Substitutions in a minibinder against a bacterial transposase

The starting design was a helical minibinder of 71 residues, modelled against a bacterial protein containing an IS116/IS110/IS902 transposase C-terminal domain.

Target sequence: MANNHDPVSYALLQTIHGVGKILALIILYEIENIRRFASVQDFVSYSRLVKCAKESNGKKCGSGGSKIGNAHLKWAFSEAAVFFLNGNEPAKKYLDRLTKKHGKSKALSILAHKLGRAVYFMLKNKEAFDQNKFLNL

Starting binder sequence: QSDDELAEKVAKNPKKYKKLRKEAKRLAKIDPEMFKKVEKMAGDDEELQIIIAMMRVAQKQGISFEEYLAQ

The two are predicted to dock like this:
């Protein structure tokens, strides 16, 4: 399955600061078609980005073979969150506020979850990343 | 065009590939299953093929990609 056949989505993903060719390919490959996710909640749950997994996964935690979801998407969004901060002072300030409230590890998870939500709507609506809107600036 | 030839090209031209190596260091901890998917998806992209070649050389040498890039 060649992701070069969806050049619009590939280009849209790269409008996110810190998302280059490799992360964009991984994200696009693992999503396949964004419209297969009925809601942003389905997408972030599939990407294992939610701490509220017990609302969608009470049975998953309690049954064998409960590793449902996509670990590669989780990895990709976690890396995207780290790269997003590099050379990005508004993002660093946002993360600092989260860190004061939640600690560094949880702050990075919140940022990764927020990026996952942004990607869902970017691809569904075919819109470029808007960093000022993303950071409420 | 072999993996060794591409990796040697980077080693012999450090200024030319400085940006490429920096990007590769950010991704040095990519897991092996994800690496297979990147190989599948890279197509003819020259920069991606060079990064893939370097990762294969590191695997052949028995060292981590992070360790390889530190040389």
């Amino acid at each position: 399955m060649a992701n070069n056949h969806d050049p619009v989505s590939y280009a849209l993903l790269q409008t996110i600061h810190g998302v280059g060719k490799i992360l964009a390919l991984i994200i696009l490959y693992e999503i396949e078609n964004i419209r297969r996710f009925a809601s942003v909640q389905d997408f972030v749950s599939y990407s294992r980005l939610v701490k509220c997994a017990k609302e969608s996964n009470g049975k998953k935690c309690g049954s064998g073979g409960s590793k449902i979801g996509n670990a590669h998407l989780k990895w990709a969004f976690s890396e995207a969150a780290v790269f997003f901060l590099n050379g990005n002072e508004p993002a660093k300030k946002y993360l600092d506020r989260l860190t004061k409230k939640h600690g560094k590890s949880k702050a990075l998870s919140i940022l990764a979850h927020k990026l996952g939500r942004a990607v869902y709507f970017m691809l569904k609506n075919k819109e470029a990343f808007d960093q000022n809107k993303f950071l409420n600036l | 065009q072999s993996d060794d030839e591409l990796a040697e090209k980077v080693a012999k031209n450090p200024k030319k590939y400085k940006k490429l190596r920096k990007e590769a260091k950010r991704l040095a901890k990519i897991d092996p299953e994800m690496f297979k998917k990147v190989e599948k998806m890279a197509g003819d992209d020259e920069e991606l093929q060079i990064i893939i070649a370097m990762m294969r050389v590191a695997q052949k040498q028995g060292i981590s990609f992070e360790e390889y890039l530190a040389q």

The binder sat on a largely helical surface. From its second helix, Arg26, Leu27 and Ile30 lay against target Phe83, Ile22 and Trp75, respectively. In its third helix, Met34 met target Ile26 and His72, and Met41 covered target Leu25 and Tyr29. Between them, binder Lys37 leaned on target Tyr29, formed a salt bridge with target Glu30 and hydrogen-bonded to target His72. Binder Asp45 and Glu47 paired with the positive charge of target Lys21. In the binder's fourth helix, Leu48 rested on target Ile22 and Leu25, and binder Ile51 on target Ile22.

All structures and outcomes here came from computation, and none was measured experimentally. Below, residues belong to the binder unless marked as the target's.

1. Next to the starting design, the leucine 20 to glycine variant was predicted to bind better. Leu20, in the second helix, had no lasting target contact, and Gly20 only grazed target Ile22. Nearby, however, Lys19 and Glu23 settled against target Gly20, with Glu23 hydrogen-bonding to its backbone. Removing the side chain may have let the helix approach this target loop. The variant became the running best.

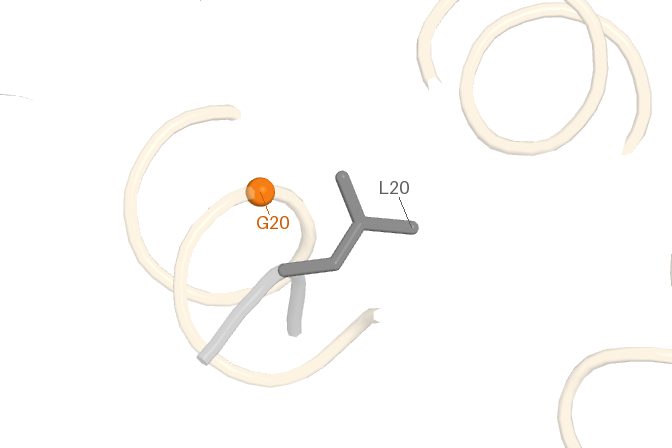
Leucine 20 to glycine, with the old binder laid onto the new pose, the old side chain gray and the new residue orange; target residues, blue in close-ups, were too distant to draw here. The close-ups each come from a single predicted structure, whose polar contacts are dashed; the text goes by what most predictions agree on, which may be fewer bonds.

2. Bearing the isoleucine 51 to lysine substitution, the binder was predicted to bind less strongly than the running best. Ile51 had lightly touched target Ile22, and the variant could not be placed with confidence. A charged side chain was probably a poor neighbour for that nonpolar residue. Ile51 stayed.

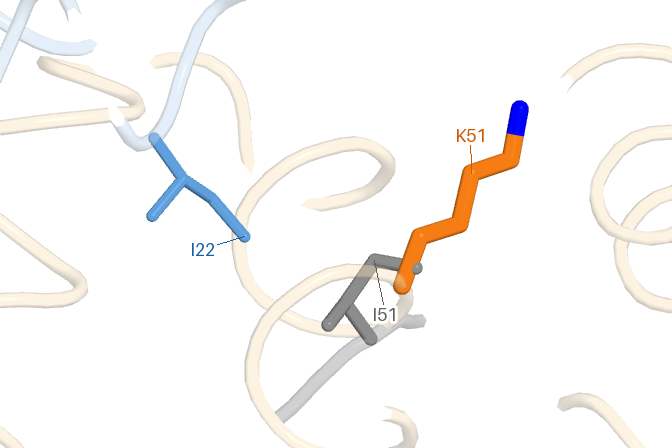
Isoleucine 51 to lysine beside target Ile22, with the variant laid onto the earlier pose.

3. The variant with glutamate 23 to valine, methionine 41 to glutamine and isoleucine 51 to methionine was set against the running best, and its computed binding was far inferior. Glu23 had hydrogen-bonded to the backbone of target Gly20, Ile22 and Leu23, which a valine side chain cannot do. Met41 had covered target Leu25 and Tyr29, an unlikely home for polar glutamine, and Ile51 had brushed target Ile22. No reliable pose emerged, and the blame could not be divided among the three. All were dropped.

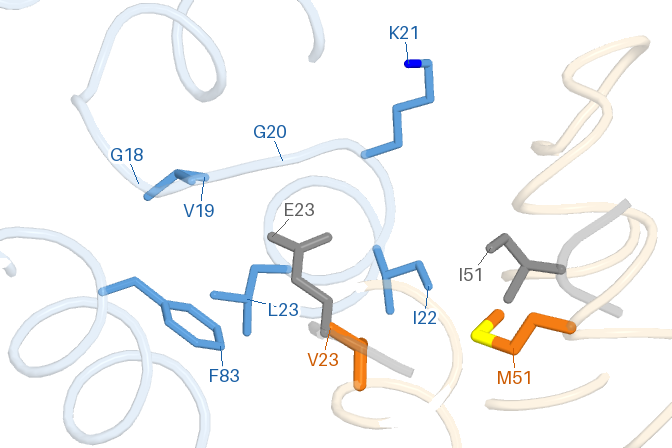
Glutamate 23 to valine and isoleucine 51 to methionine, with target Gly18 through Leu23 and Phe83.

4. By the model's reckoning, the variant with glutamate 33 to aspartate and methionine 41 to leucine was about as good a binder as the running best. In the third helix, the shorter Asp33 gave up a faint contact with target His72. Leu41 covered target Leu25 and Tyr29 as methionine had, although Leu48 lost target Leu25. This patch apparently accepted another nonpolar side chain of similar size. Neither substitution was kept.

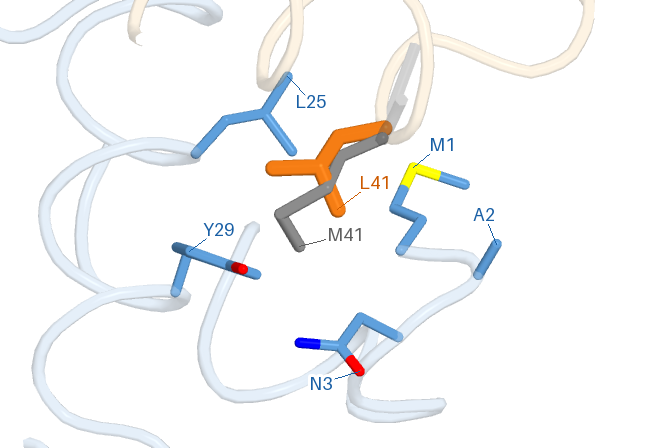
Methionine 41 to leucine, with target Leu25, Tyr29 and Met1 through Asn3.

5. With aspartate 31 to proline, predicted affinity improved greatly over the running best. In the loop after the second helix, Asp31 had hydrogen-bonded to target His72, whereas Pro31 lay against target Trp75. Ile51 settled onto target Lys21 and Ile22, and one Glu23 hydrogen bond moved from the backbone of target Gly20 to that of target Lys21. Lys19 lost target Gly20, and Lys22 lost target Phe83. With Ile30 beside it, proline may have helped by stiffening the loop and offering the tryptophan a nonpolar ring. This became the running best.

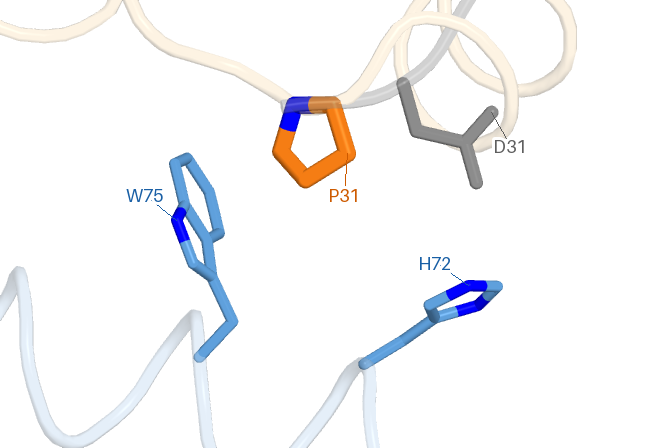
Aspartate 31 to proline, with target His72 and Trp75.

6. Next to the running best, the variant with lysine 22 to arginine and isoleucine 30 to phenylalanine was predicted to bind far worse. Both sat in the second helix. Arg22 just reached target Phe83, where lysine had made no stable contact, and Phe30 took over the contact with target Trp75. Asp45 gained a salt bridge to target Lys21, but Ile51 lost that residue, and Val38 and Met55 came off target Ile22. The lost packing may have outweighed the polar gains. The pair was dropped.

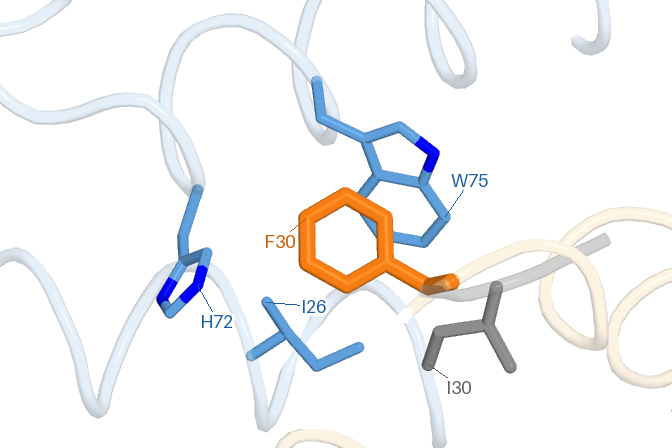
Isoleucine 30 to phenylalanine, with target Ile26, His72 and Trp75.

7. Bearing lysine 19 to arginine, isoleucine 30 to phenylalanine and isoleucine 50 to alanine, the binder was expected to bind less strongly than the running best. Arg19 gained a contact with target Gly20, Phe30 remained on target Trp75, and position 50 had no regular partner before or after. Glu23 gained contacts, but Pro31 left target Trp75, Val38 left target Ile22 and Ile51 left target Lys21. Gains in one region seemed to be offset elsewhere, and nothing was carried forward.

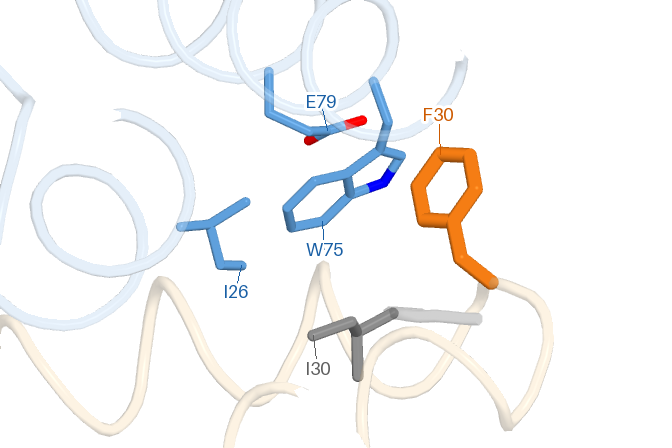
Isoleucine 30 to phenylalanine, with target Ile26, Trp75 and Glu79.

8. The variant with lysine 19 to arginine and isoleucine 30 to phenylalanine was set against the running best, and its modelled binding was far inferior. Arg19 skimmed target Val19 and Gly20, while Phe30 reached target Ile26 as well as Trp75. Pro31, Val38 and Ile51 lost the same contacts as in variant 7. Ala50 had apparently softened the loss there, for reasons the contacts did not reveal. The running best stood.

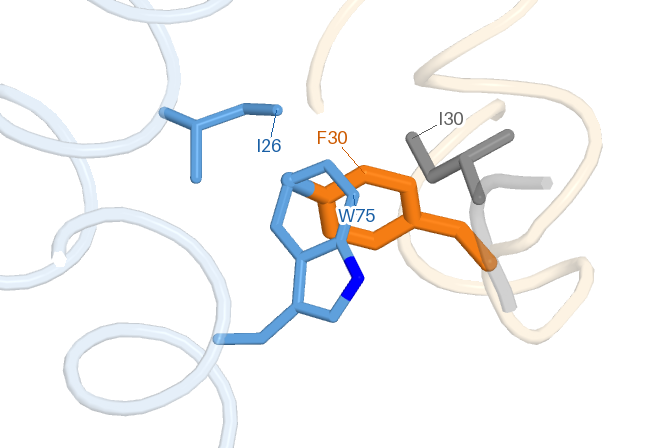
Isoleucine 30 to phenylalanine, with target Ile26 and Trp75.

9. By the model's reckoning, the variant with isoleucine 30 to phenylalanine alone was a much weaker binder than the running best. The ring kept target Trp75 and added target Ile26, and Asp45 paired with target Lys21. Yet Val38 lost target Ile22, and Glu47 and Ile51 no longer lay against target Lys21. This substitution was therefore enough for a large predicted loss in this background, perhaps because a bulky ring beside rigid Pro31 shifted the binder's seating. Ile30 stayed.

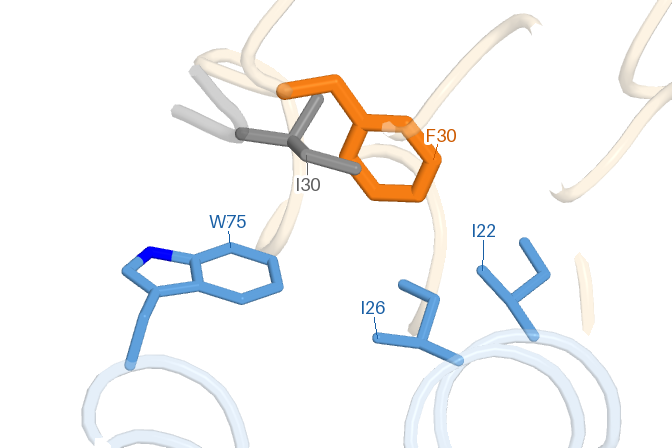
Isoleucine 30 to phenylalanine, with target Ile22, Ile26 and Trp75.

10. Bearing only lysine 22 to arginine, the binder was predicted to bind about as strongly as the running best. Neither side chain held a steady contact with the target, and the positive charge was preserved. This pointed to Phe30 as the source of the loss in variant 6. The substitution was not adopted.

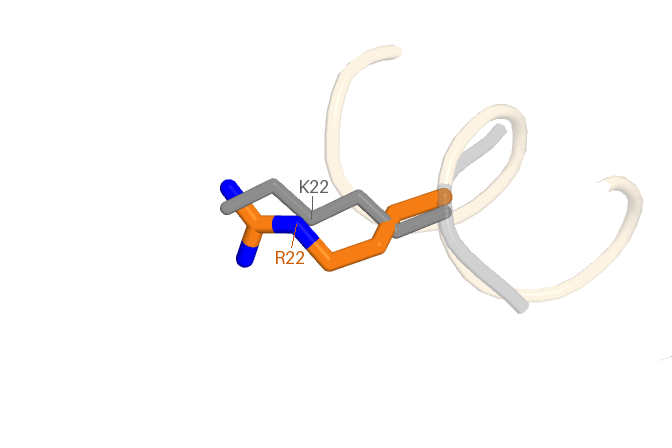
Lysine 22 to arginine, with no target residue near enough to draw.

11. Next to the running best, the variant combining lysine 19 to arginine, lysine 22 to arginine and isoleucine 30 to phenylalanine was computed to bind far worse. Like the lysines before them, neither arginine engaged the target consistently. Phe30 again met target Ile26 and Trp75, while Val38 and Met55 lost target Ile22 and Ile51 lost target Lys21. The arginines evidently did not compensate for the ring, and the variant was set aside.

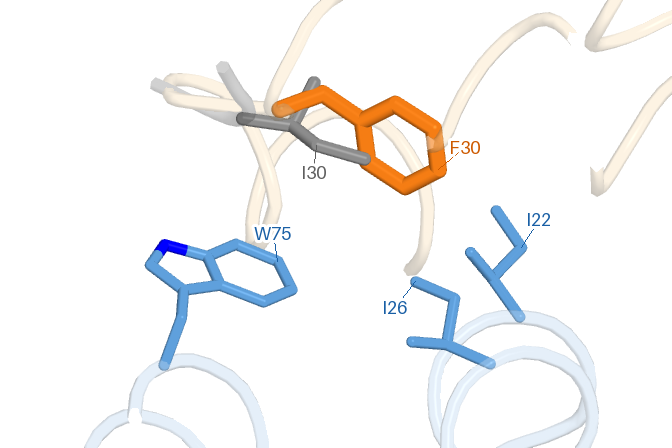
Isoleucine 30 to phenylalanine in the triple variant, with target Ile22, Ile26 and Trp75.

12. Bearing isoleucine 50 to alanine, the binder was predicted to bind less strongly than the running best. Neither residue at this fourth-helix position made lasting target contact. Its neighbour Ile51, however, came away from target Lys21 and Ile22, and Glu47 lost its packing against target Lys21, although Glu23 and Asp45 gained polar contacts. Ile50 may have supported the interface indirectly by holding its helix in place, and it was retained.

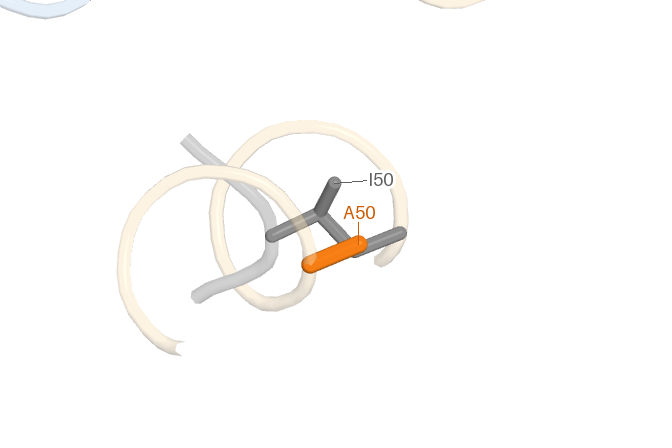
Isoleucine 50 to alanine, with no target residue near enough to draw.

13. The variant with proline 31 to aspartate and isoleucine 50 to alanine was set against the running best, and its predicted binding was far inferior. Proline's contact with target Trp75 gave way to a glancing one between Asp31 and target His72, and both Val38 and Ile51 lost target Ile22. The drop exceeded that for Ala50 alone, consistent with proline being preferred beside Ile30. Neither substitution was kept.

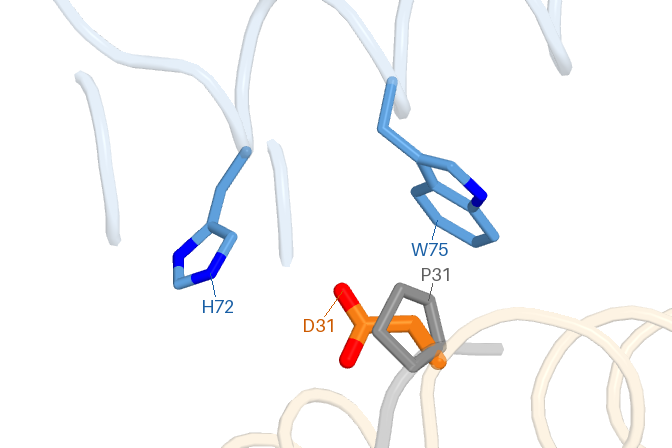
Proline 31 to aspartate, with target His72 and Trp75.

14. By the model's reckoning, the variant with lysine 22 to arginine, isoleucine 30 to phenylalanine and proline 31 to aspartate was a stronger binder than the running best. Arg22 now rested on target Phe83, Phe30 spanned target His72 and Trp75, and Asp31 traded proline's contact for a hydrogen bond to target His72. Lys19 and Glu23 regained contacts with target Gly20, while Leu27 lost target Ile22. Only Asp31 separated this sequence from variant 6, so the preference at position 31 depended on the residues around it. A loop without proline may have had the freedom to accommodate the ring. All three substitutions entered the running best.

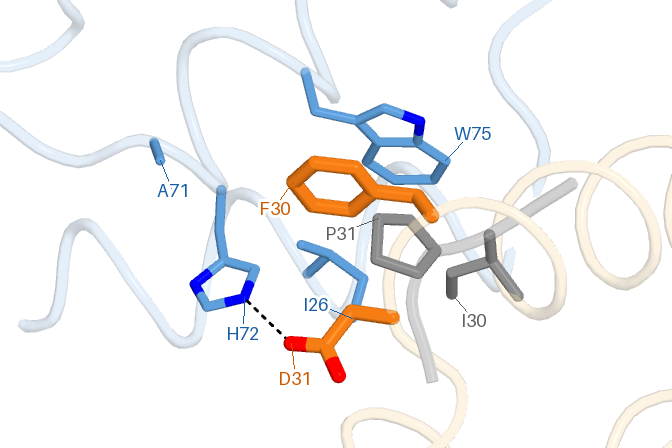
Isoleucine 30 to phenylalanine and proline 31 to aspartate, with target Ile26, Ala71, His72 and Trp75.

15. With glutamate 23 to serine, valine 38 to leucine and aspartate 45 to glutamate, predicted affinity fell far below that of the running best. Glu23 had held the backbone of target Gly20, Ile22 and Leu23, Val38 had brushed target Leu25 and Ile26, and the loop residue Asp45 had paired with target Lys21. The variant had no trustworthy pose. Serine was plausibly too short to replace glutamate, though either of the other substitutions could have contributed. All were discarded.

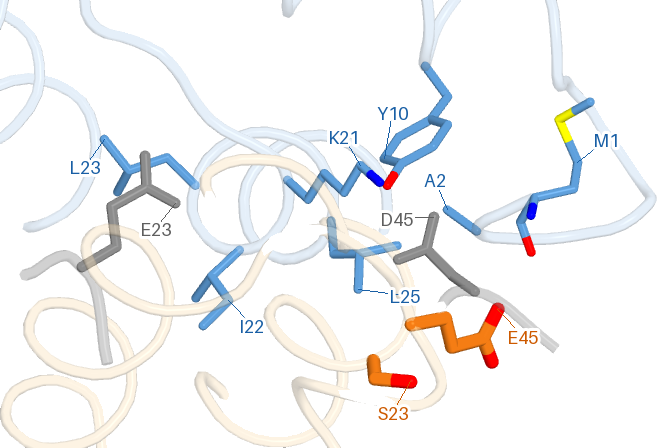
Glutamate 23 to serine and aspartate 45 to glutamate, laid onto the earlier pose, with target residues including Lys21, Ile22, Leu23 and Leu25.

16. Next to the running best, the variant with methionine 34 to glutamine and alanine 42 to valine was predicted to bind far worse. In the third helix, Met34 had lain against target Ile26 and His72, and Ala42 had grazed target Ala2. The new side chains could not be placed reliably. A polar amide may have suited target Ile26 poorly, or branched valine may have strained the helix. The running best was unchanged.

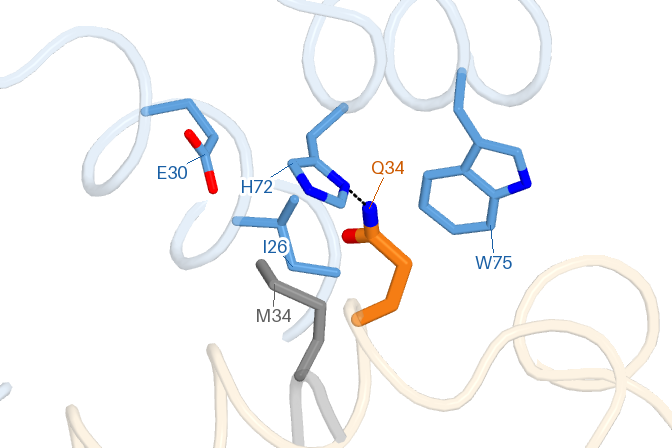
Methionine 34 to glutamine, with target Ile26, Glu30, His72 and Trp75.

17. Bearing aspartate 44 to lysine, the binder was expected to bind with about the same strength as the running best. This loop position had no persistent target contact with either charge, which probably explained its tolerance. Leu27 picked up target Ile26 without evident benefit, and Asp44 stayed.

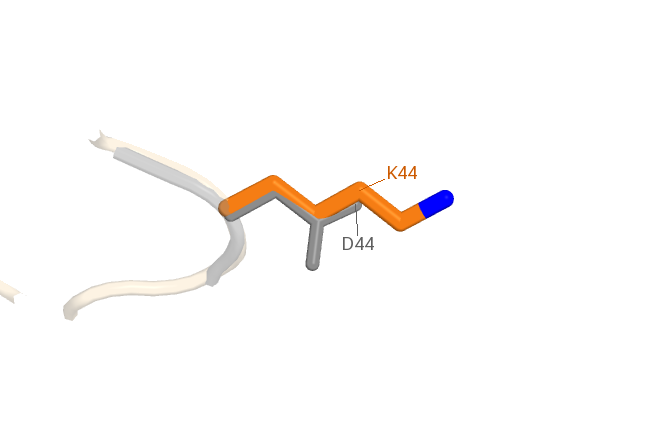
Aspartate 44 to lysine, with no target residue near enough to draw.

18. The variant with lysine 19 to alanine and arginine 21 to leucine was set against the running best, and its computed binding was superior. Ala19 gave up lysine's contact with target Gly20, and position 21 had no stable target partner in either form, so the contacts did not explain the gain. Both new residues favor helices and might have steadied the second helix, but neither was tested alone. Both were kept.

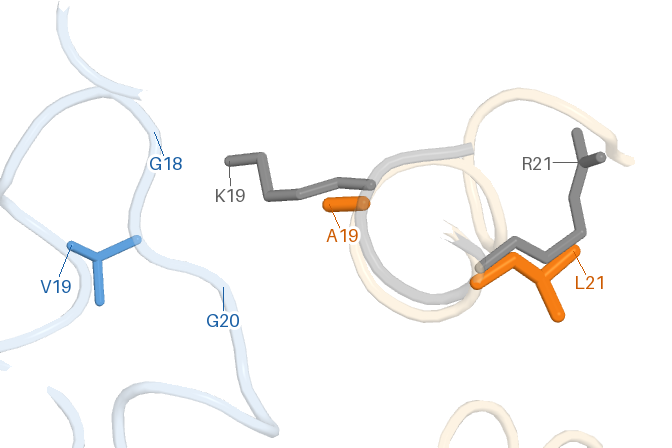
Lysine 19 to alanine and arginine 21 to leucine, with target Gly18, Val19 and Gly20.

Variant 18 was the best design overall, with a confidently modelled interface and far better predicted binding than the start. It carried Ala19, Gly20, Leu21, Arg22 and Phe30, with position 31 back at its original aspartate.

Final binder sequence: QSDDELAEKVAKNPKKYKAGLREAKRLAKFDPEMFKKVEKMAGDDEELQIIIAMMRVAQKQGISFEEYLAQ

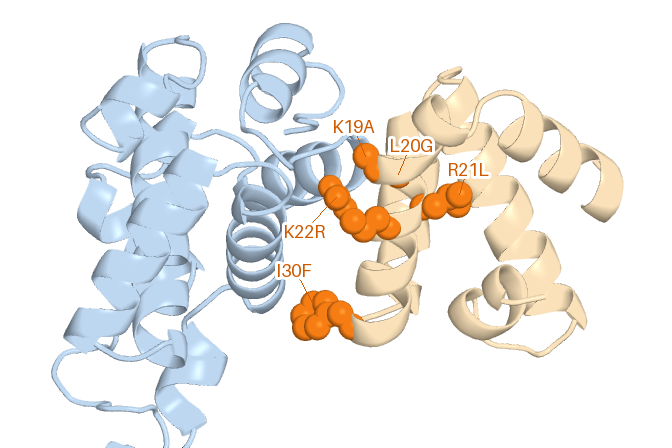
The final complex, with the target pale blue, the binder pale orange and the side chains that differ from the start as orange spheres.

The predictions favored a nonpolar centre, with binder Leu27, Met34, Val38, Met41, Leu48 and Ile51 covering target Ile22, Leu25, Ile26 and Tyr29. Leucine also appeared acceptable at position 41. Complementary charges surrounded this centre: Arg26 faced target Glu79, Lys37 faced target Glu30, and binder Asp45 and Glu47 faced target Lys21. Glu23 reached the backbone at the start of a target helix, where exposed amide groups generally suit a carboxylate. Near target His72 and Trp75, the favored choices came as sets, either Ile30 with Pro31 or, better, Phe30 with Asp31, accompanied by Arg22 on target Phe83. Glycine was favored over leucine at position 20, and Ala19 and Leu21 were favored as a pair.

The predictions argued against placing Phe30 beside Pro31, putting lysine at position 51, or trimming Ile50 to alanine on its own. They also disfavored every variant that removed Glu23 or put glutamine at position 34 or 41, although each of those carried other substitutions too.